# Designing a minibinder against the signal recognition particle 19 kDa protein

The target is the signal recognition particle 19 kDa protein from Thermoplasmata, or possibly one domain of it.

Target sequence: MRDKWVIWPIYIDATASRKQGRKISRERAVKNPTADDIVKAAKKLGLNPVKEEKSYPKRWWRREGRVLVDKKERKMSILVKIAENVKQSKLNI

Starting binder sequence: SKLQLLKEFAYMMTSFIKYLLEEGKVSKKEADELKKEAGKIFKKYKNNEISEEELKKESMKFTDKLMELGGEDFGVDEASEEELEKAYEELLKQ

In silico complex, binder last:
């Protein structure tokens, strides 16, 4: 088993449907998150992120990347925390 | 461009199918059948039978099928031009 969770930007993307791959509610999600956004959030949460230059199969044309994070919690909990952190970061521009 | 999108589609689909075969998720026969399915979508777009938007929708349905076969964590690697051209030719032959 992998020792890290795979976090795709689409998992927390408010512009994506659940069928496309969104994993959290649209209200909790972030509009157009990037892999870099997720890296920054994961670093603040102590999850030791690793960015990979891979593409999500259902949106392969976007070339979005993905982020590997430590399995310190259940994946859904980490997704919500990352999304909240990204959302807060965009407000503090 | 249309040609670039065809190359990228081909690379994505052939890479995913190869992954499933290498992981023992599909047989060689099943992988060949999946390549034929991808080839049909590829040719429809190449021959202007479907739009770019329709290609993306068909891609999503097909990758749903591939993900159910055991590819939940698969992500397509960055491709060299040579890899793109090889994948393009592979689906053109289907």
């Amino acid at each position: 088993m992998r020792d890290k969770w795979v976090i795709w930007p689409i998992y927390i993307d408010a512009t994506a449907s659940r069928k496309q791959g969104r994993k959290i509610s649209r209200e909790r999600a972030v509009k157009n998150p990037t892999a870099d956004d997720i890296v920054k959030a994961a670093k603040k949460l102590g999850l030791n992120p690793v960015k990979e230059e891979k593409s999500y199969p259902k949106r392969w044309w976007r070339r979005e990347g993905r982020v590997l994070v430590d399995k310190k919690e259940r994946k859904m909990s980490i997704l919500v925390k990352i999304a909240e952190n990204v959302k807060q970061s965009k407000l503090n521009i | 461009s249309k040609l670039q999108l065809l190359k990228e589609f081909a690379y994505m689909m052939t890479s995913f199918i190869k992954y499933l075969l290498e992981e023992g998720k599909v047989s060689k026969k099943e992988a060949d059948e999946l390549k034929k399915e991808a080839g049909k979508i590829f040719k429809k777009y190449k021959n202007n039978e479907i739009s770019e938007e329709e290609l993306k929708k068909e891609s999503m349905k097909f990758t749903d099928k591939l993900m159910e076969l055991g590819g939940e964590d698969f992500g397509v690697d960055e491709a060299s031009e040579e890899e793109l051209e090889k994948a393009y030719e592979e689906l053109l032959k289907q």

All structures and binding changes described here are the predictions of a computational model, not experimental observations.

## The binder loop and the two contact helices

The first variant carries G75Y+D77N, and its predicted binding is about the same as that of the starting design. Both positions lie in the binder loop after helix 3. Gly75 only grazes the target, whereas Tyr75 rests against the target's Trp8, Lys54 and Arg66. Meanwhile, Asn77 turns a salt bridge with target Lys54 into a hydrogen bond, and binder Asp73 loses a backbone hydrogen bond to target Arg66. Gains and losses may cancel, and the starting design remains the current lead.

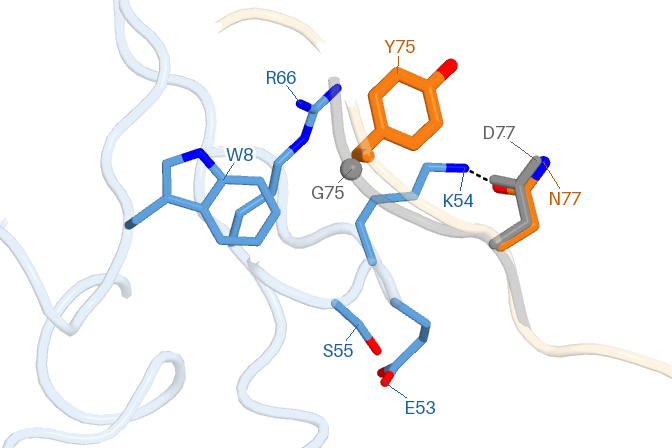
G75Y+D77N is shown with old side chains in gray, new ones in orange, and target Trp8, Glu53, Lys54, Ser55 and Arg66 in blue. Throughout, dashed lines are the polar contacts of just the one model drawn; only those that persist from model to model count as bonds in the text.

E8M+D64A+E78N is predicted to strengthen binding. On helix 1, Met8 keeps the contact that Glu8 makes with target Trp60 and also reaches target Arg63; a flexible, nonpolar side chain suits an indole ring. In the loop, Asn78 removes a negative charge close to target Glu53. On helix 3, Ala64 gives up a salt bridge with target Lys58, although binder Thr63 now touches that lysine. Better packing and less repulsion could both help, but their shares cannot be separated. This variant becomes the current lead.

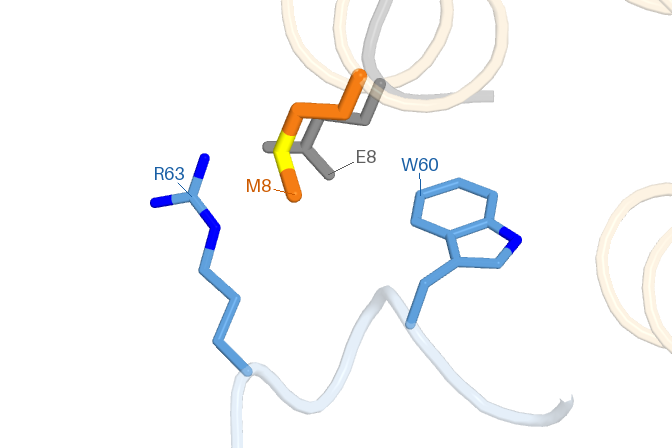
E8M is shown beside target Trp60 and Arg63.

With M12W+K56W, predicted binding is far weaker. In the current lead, Met12 on helix 1 lies against target Pro57 and Trp60, and Lys56 on helix 3 lies against target Trp61. The variant cannot be placed reliably on the target, so its contacts are unknown. The bulky rings may crowd a close fit, and neither is kept.

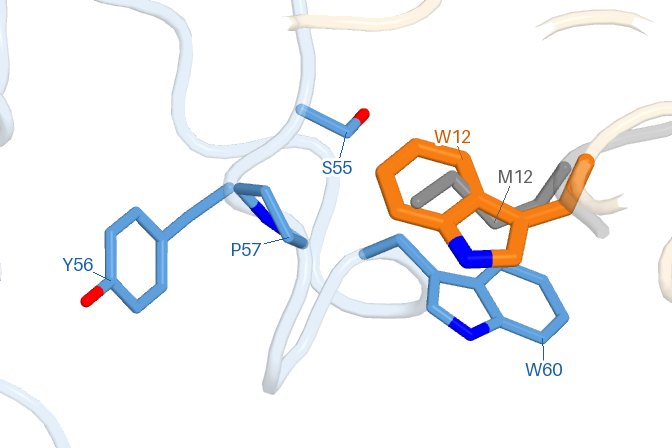
M12W is shown with target Ser55, Tyr56, Pro57 and Trp60.

G75R alone comes out far behind in the prediction. In the current lead, binder Gly75 makes a backbone hydrogen bond to target Lys54; with arginine, no dependable complex emerges. Tyrosine is tolerated here in the first variant, so size alone is an unlikely cause. A positive charge near target Lys54 and Arg66 is a more plausible one. Gly75 stays.

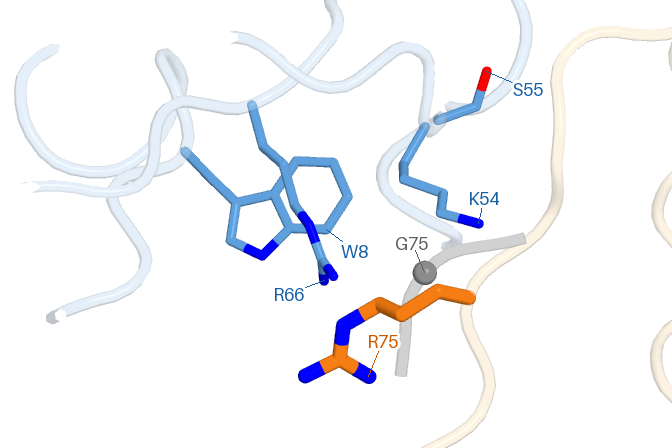
G75R is shown among target Trp8, Lys54, Ser55 and Arg66.

## Around target Lys58 and Arg63

The predicted effect of M60E is positive. On helix 3, Met60 touches target Gln20 and Lys58, while Glu60 touches only the lysine. A negative side chain may suit that positive neighbour, although no salt bridge is modelled. The surroundings also shift: binder Met12 gains contact with target Ser55 and binder Met67 with target Pro57, while binder Thr63 leaves target Lys58. As the only substitution, M60E earns the credit, and it enters the current lead.

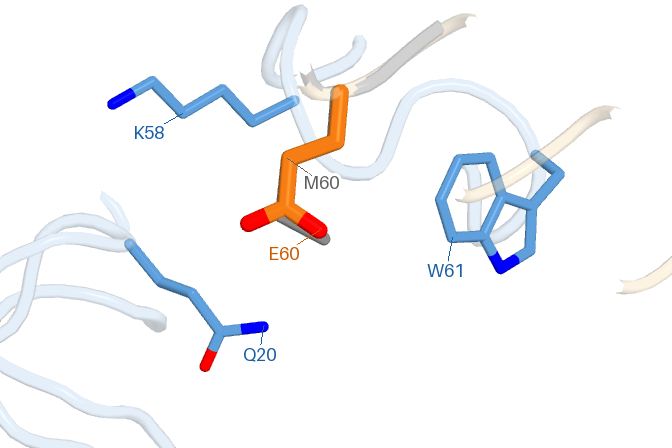
M60E is shown near target Gln20, Lys58 and Trp61.

The variant M8K+V76L+N78E is expected to be a weaker binder. Lys8 still meets target Trp60 but loses methionine's contact with target Arg63. In the loop, Leu76 preserves the main-chain hydrogen bond to target Ser55, and Glu78 forms a salt bridge with target Arg63, which Asn78 only brushes. The contacts just gained by binder Met12 and Met67 disappear. A new salt bridge evidently need not outweigh losses elsewhere, and the variant is set aside.

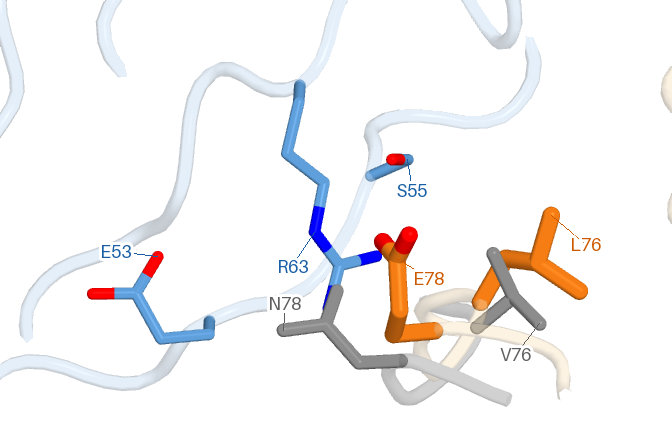
V76L+N78E is shown with target Glu53, Ser55 and Arg63.

L55F+A64E is predicted to weaken binding. Both positions are on helix 3. Phe55 sits against target Trp60 as Leu55 does, and Glu64 leans on target Lys58, which Ala64 hardly reaches, though without forming a salt bridge. These contacts do not explain the decline. The current lead is unchanged.

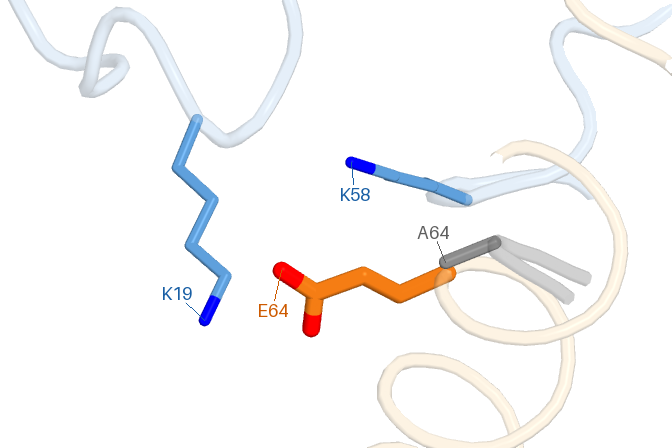
A64E is shown beside target Lys19 and Lys58.

## Along the target loop from Ser55 to Lys58

For F16K+K56L+E72A, the predicted effect is strongly negative. In the current lead, Phe16 on helix 1 covers target Pro57, binder Lys56 meets target Trp61, and Glu72 in the binder loop forms a salt bridge with target Lys23. The variant has no trustworthy bound arrangement. Putting a charge on a nonpolar patch and deleting a salt bridge are both plausible costs, but no single substitution can be blamed. All three are discarded.

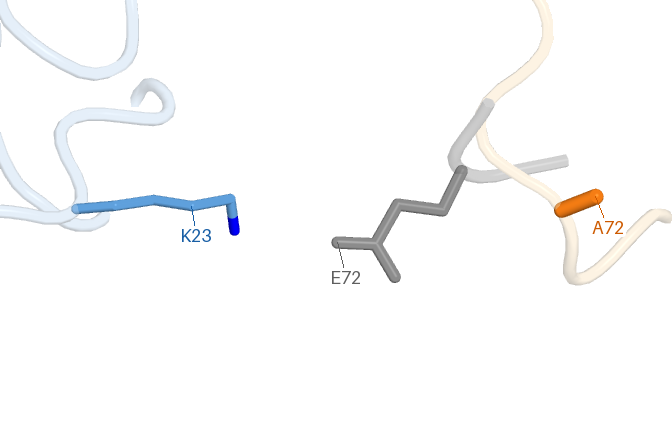
E72A is shown with target Lys23.

Predicted binding is much weaker with F9L+V76Q. On helix 1, Leu9 touches target Trp60 as Phe9 does, and Gln76 retains the main-chain bond to target Ser55. The losses appear nearby: binder Met12 parts from target Ser55 and Pro57, and binder Ser59 from target Trp60, while binder Thr63 regains target Lys58. The phenyl ring may support the packing around the tryptophan, though the loop substitution could also contribute. Neither is carried forward.

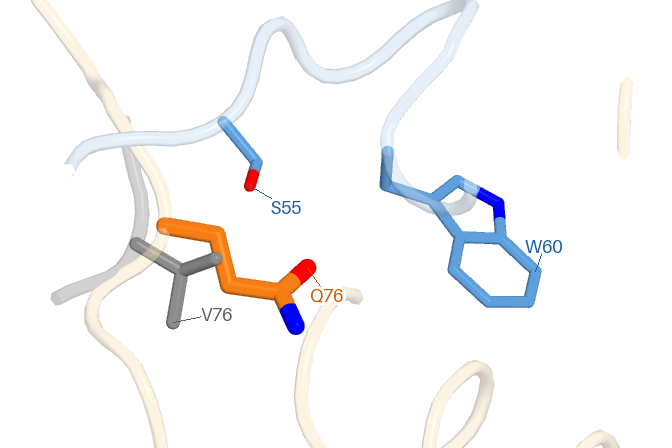
V76Q is shown with target Ser55 and Trp60.

M67V+V76N falls far behind the current lead in the prediction. From helix 3, Met67 spans target Tyr56, Pro57 and Lys58, whereas the shorter valine only skims the lysine. Binder Glu60 also loses touch with that residue. Asn76 keeps the main-chain bond to target Ser55, binder Asn78 adds a hydrogen bond to the same serine, and binder Met8 reaches target Trp61. The lost reach at position 67 may outweigh these gains, but replacing Val76 may cost something too. The pair is dropped.

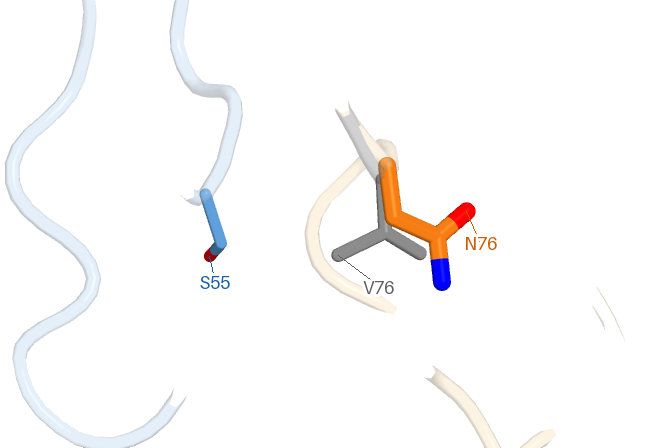
V76N is shown next to target Ser55.

## Target Trp60 and the surrounding charges

M8K+K28E has a negative predicted effect. Lys8 stays on target Trp60, but where methionine packs against target Arg63, lysine brings a like charge close to it. Position 28, on helix 2, makes no lasting target contact as either residue. Contacts also vanish between binder Met12 and target Ser55, binder Met67 and target Pro57, and binder Glu72 and target Lys23. Both variants containing Lys8 fare worse, which suggests, without isolating the cause, that a positive charge is unwelcome there. The current lead stands.

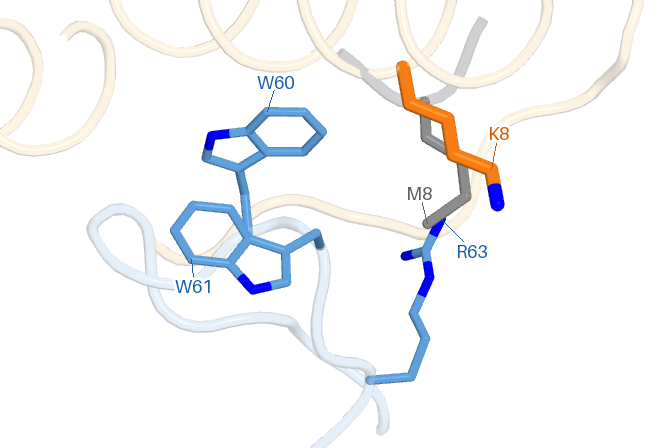
M8K is shown with target Trp60, Trp61 and Arg63.

E60V+D77L is expected to give a far weaker binder. In the current lead, binder Glu60 rests on target Lys58, and binder Asp77 forms a salt bridge with target Lys54. The variant's position on the target is too uncertain to assign contacts. Removing two acids that face lysines probably erodes the charge match between the surfaces, and both acids are retained.

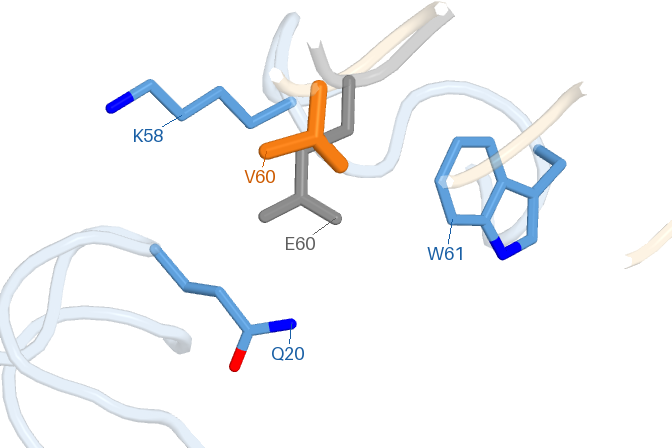
E60V is shown near target Gln20, Lys58 and Trp61.

M12W on its own is predicted to weaken binding greatly. Binder Met12 fits against target Ser55, Pro57 and Trp60, and with tryptophan there is again no reliable complex. This substitution is therefore damaging even without K56W. A likely reason is that methionine bends into a space that a large, rigid ring cannot occupy. Met12 remains.

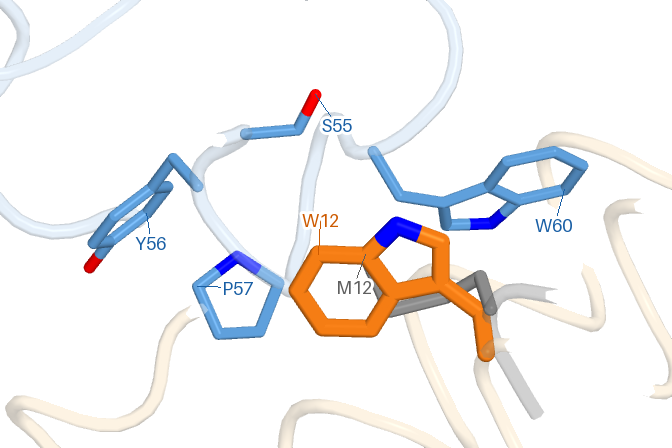
M12W is shown among target Ser55, Tyr56, Pro57 and Trp60.

## Helix 3 opposite target Pro57 and Lys58

T63A+A64D comes out ahead in the prediction. Thr63 touches target Pro57, while Ala63 touches both Pro57 and Lys58, and Asp64 restores the starting design's salt bridge to that lysine. The gain comes despite lost contacts between binder Met12 and target Ser55, binder Met67 and target Pro57, and binder Glu72 and target Lys23, so these appear dispensable.

Small, helix-favoring alanine may let the helix settle while aspartate pairs with the lysine, though neither substitution is tested alone. Recall that D64A belongs to an earlier improvement: a successful combination does not show that each of its members helps. Ala63 and Asp64 join the current lead.

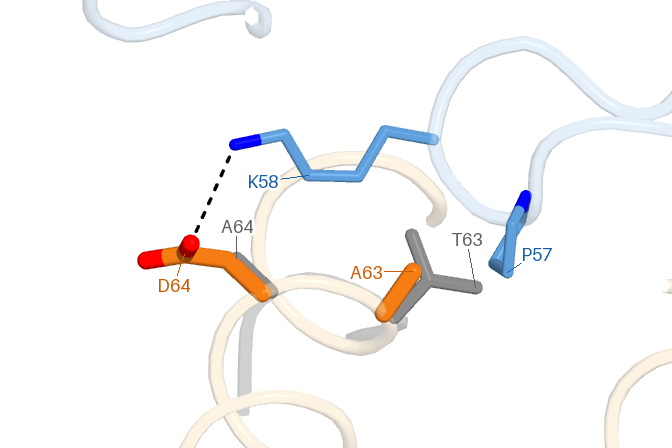
T63A+A64D is shown against target Pro57 and Lys58.

## The binder loop and positions off the contact surface

With F74Y+D77E, predicted binding is essentially unchanged. Tyr74, like Phe74, makes only glancing contact with target Trp8, Pro57 and Arg66. Glu77 keeps the salt bridge to target Lys54 and adds some packing against it. Binder Met67 regains target Pro57, and binder Asp73 meets target Val6. Both substitutions largely conserve the existing chemistry, which may be why little changes. They are not adopted.

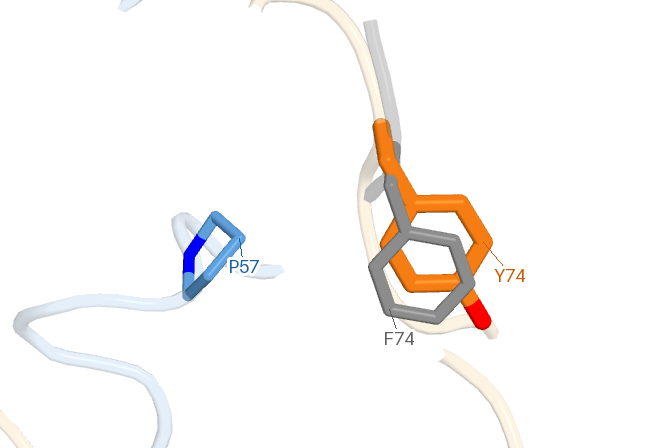
F74Y is shown near target Pro57.

V76Q by itself makes predicted binding weaker. Binder Val76 both lies against target Ser55 and shares a main-chain hydrogen bond with it, whereas Gln76 here only brushes target Glu53, Lys54 and Ser55. Valine's branched side chain favors an extended backbone and may help seat the loop. The hydrogen bond survives in the earlier variants with leucine, glutamine or asparagine here, so its loss is not an inevitable result of replacing valine. Val76 is kept.

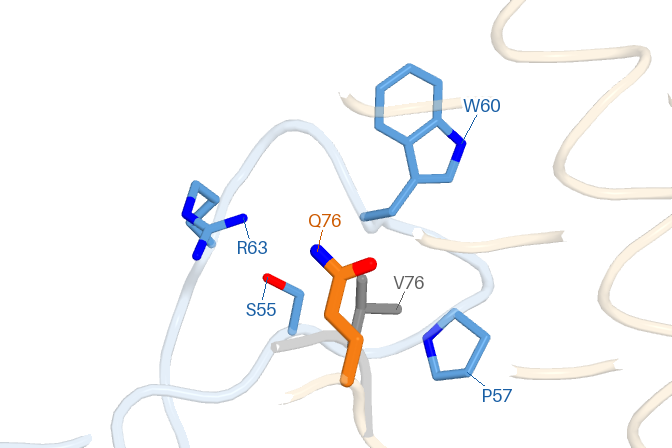
V76Q is shown with target Ser55, Pro57, Trp60 and Arg63.

The variant T14V+F62L is expected to be a stronger binder. Neither position 14 on helix 1 nor position 62 on helix 3 has a persistent target contact, before or after. Elsewhere, binder Val76 gains contact with target Pro57, and binder Met12 loses it. The contacts offer no clear explanation, although altered packing within the binder might adjust how it presents its surface. Both substitutions pass into the current lead.

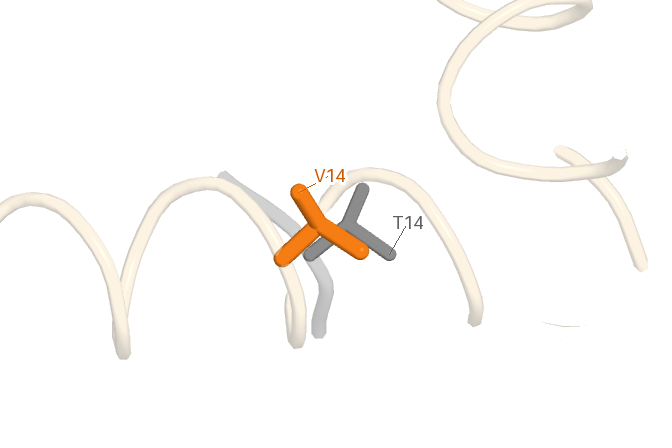
T14V is shown with no target residue close enough to be drawn.

## The interface as a whole

That last variant is the best design overall, and its predicted binding is far stronger than that of the starting design. It carries E8M+T14V+M60E+F62L+T63A+E78N, with position 64 back at its original aspartate, and its interface is modelled with confidence.

Final binder sequence: SKLQLLKMFAYMMVSFIKYLLEEGKVSKKEADELKKEAGKIFKKYKNNEISEEELKKESEKLADKLMELGGEDFGVDNASEEELEKAYEELLKQ

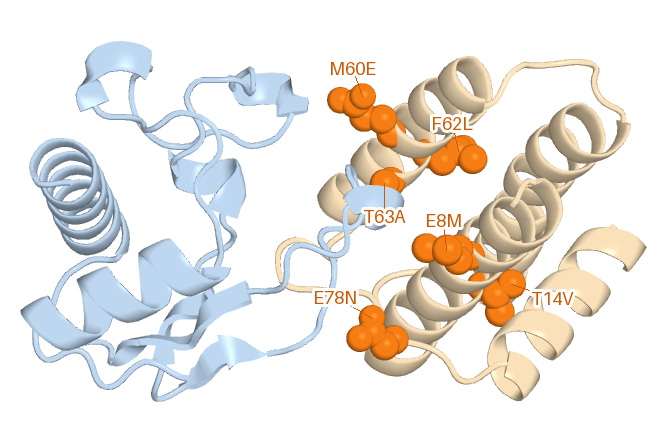
The final complex is shown with the target in pale blue, the binder in pale orange, and side chains that differ from the start as orange spheres.

The predictions favor a close-fitting, largely nonpolar surface around target Trp60 and Pro57. Binder Leu5, Met8, Phe9 and Met12 surround the tryptophan, binder Ser59 hydrogen-bonds to it, and binder Lys56 rests on the neighbouring target Trp61. Binder Phe16, Ala63 and Val76 cover the proline, while the long side chain of binder Met67 reaches target Tyr56 and Lys58.

They also favor acids facing the target's lysines: binder Glu60 and Asp64 at Lys58, and binder Asp77 at Lys54, although glutamate and asparagine appear tolerated at position 77. In the binder loop, valine is the preferred residue among those tried at position 76, where the backbone pairs with target Ser55. Away from the interface, binder Val14 and Leu62 are favored as a pair.

The clearest things to avoid, each predicted to weaken binding on its own, are tryptophan at binder position 12, arginine at 75 and glutamine at 76. With less certainty, because the evidence comes from combinations, the predictions also disfavor lysine at binder positions 8 and 16, smaller side chains at 9 and 67, and nonpolar replacements for the acids at 60 and 77.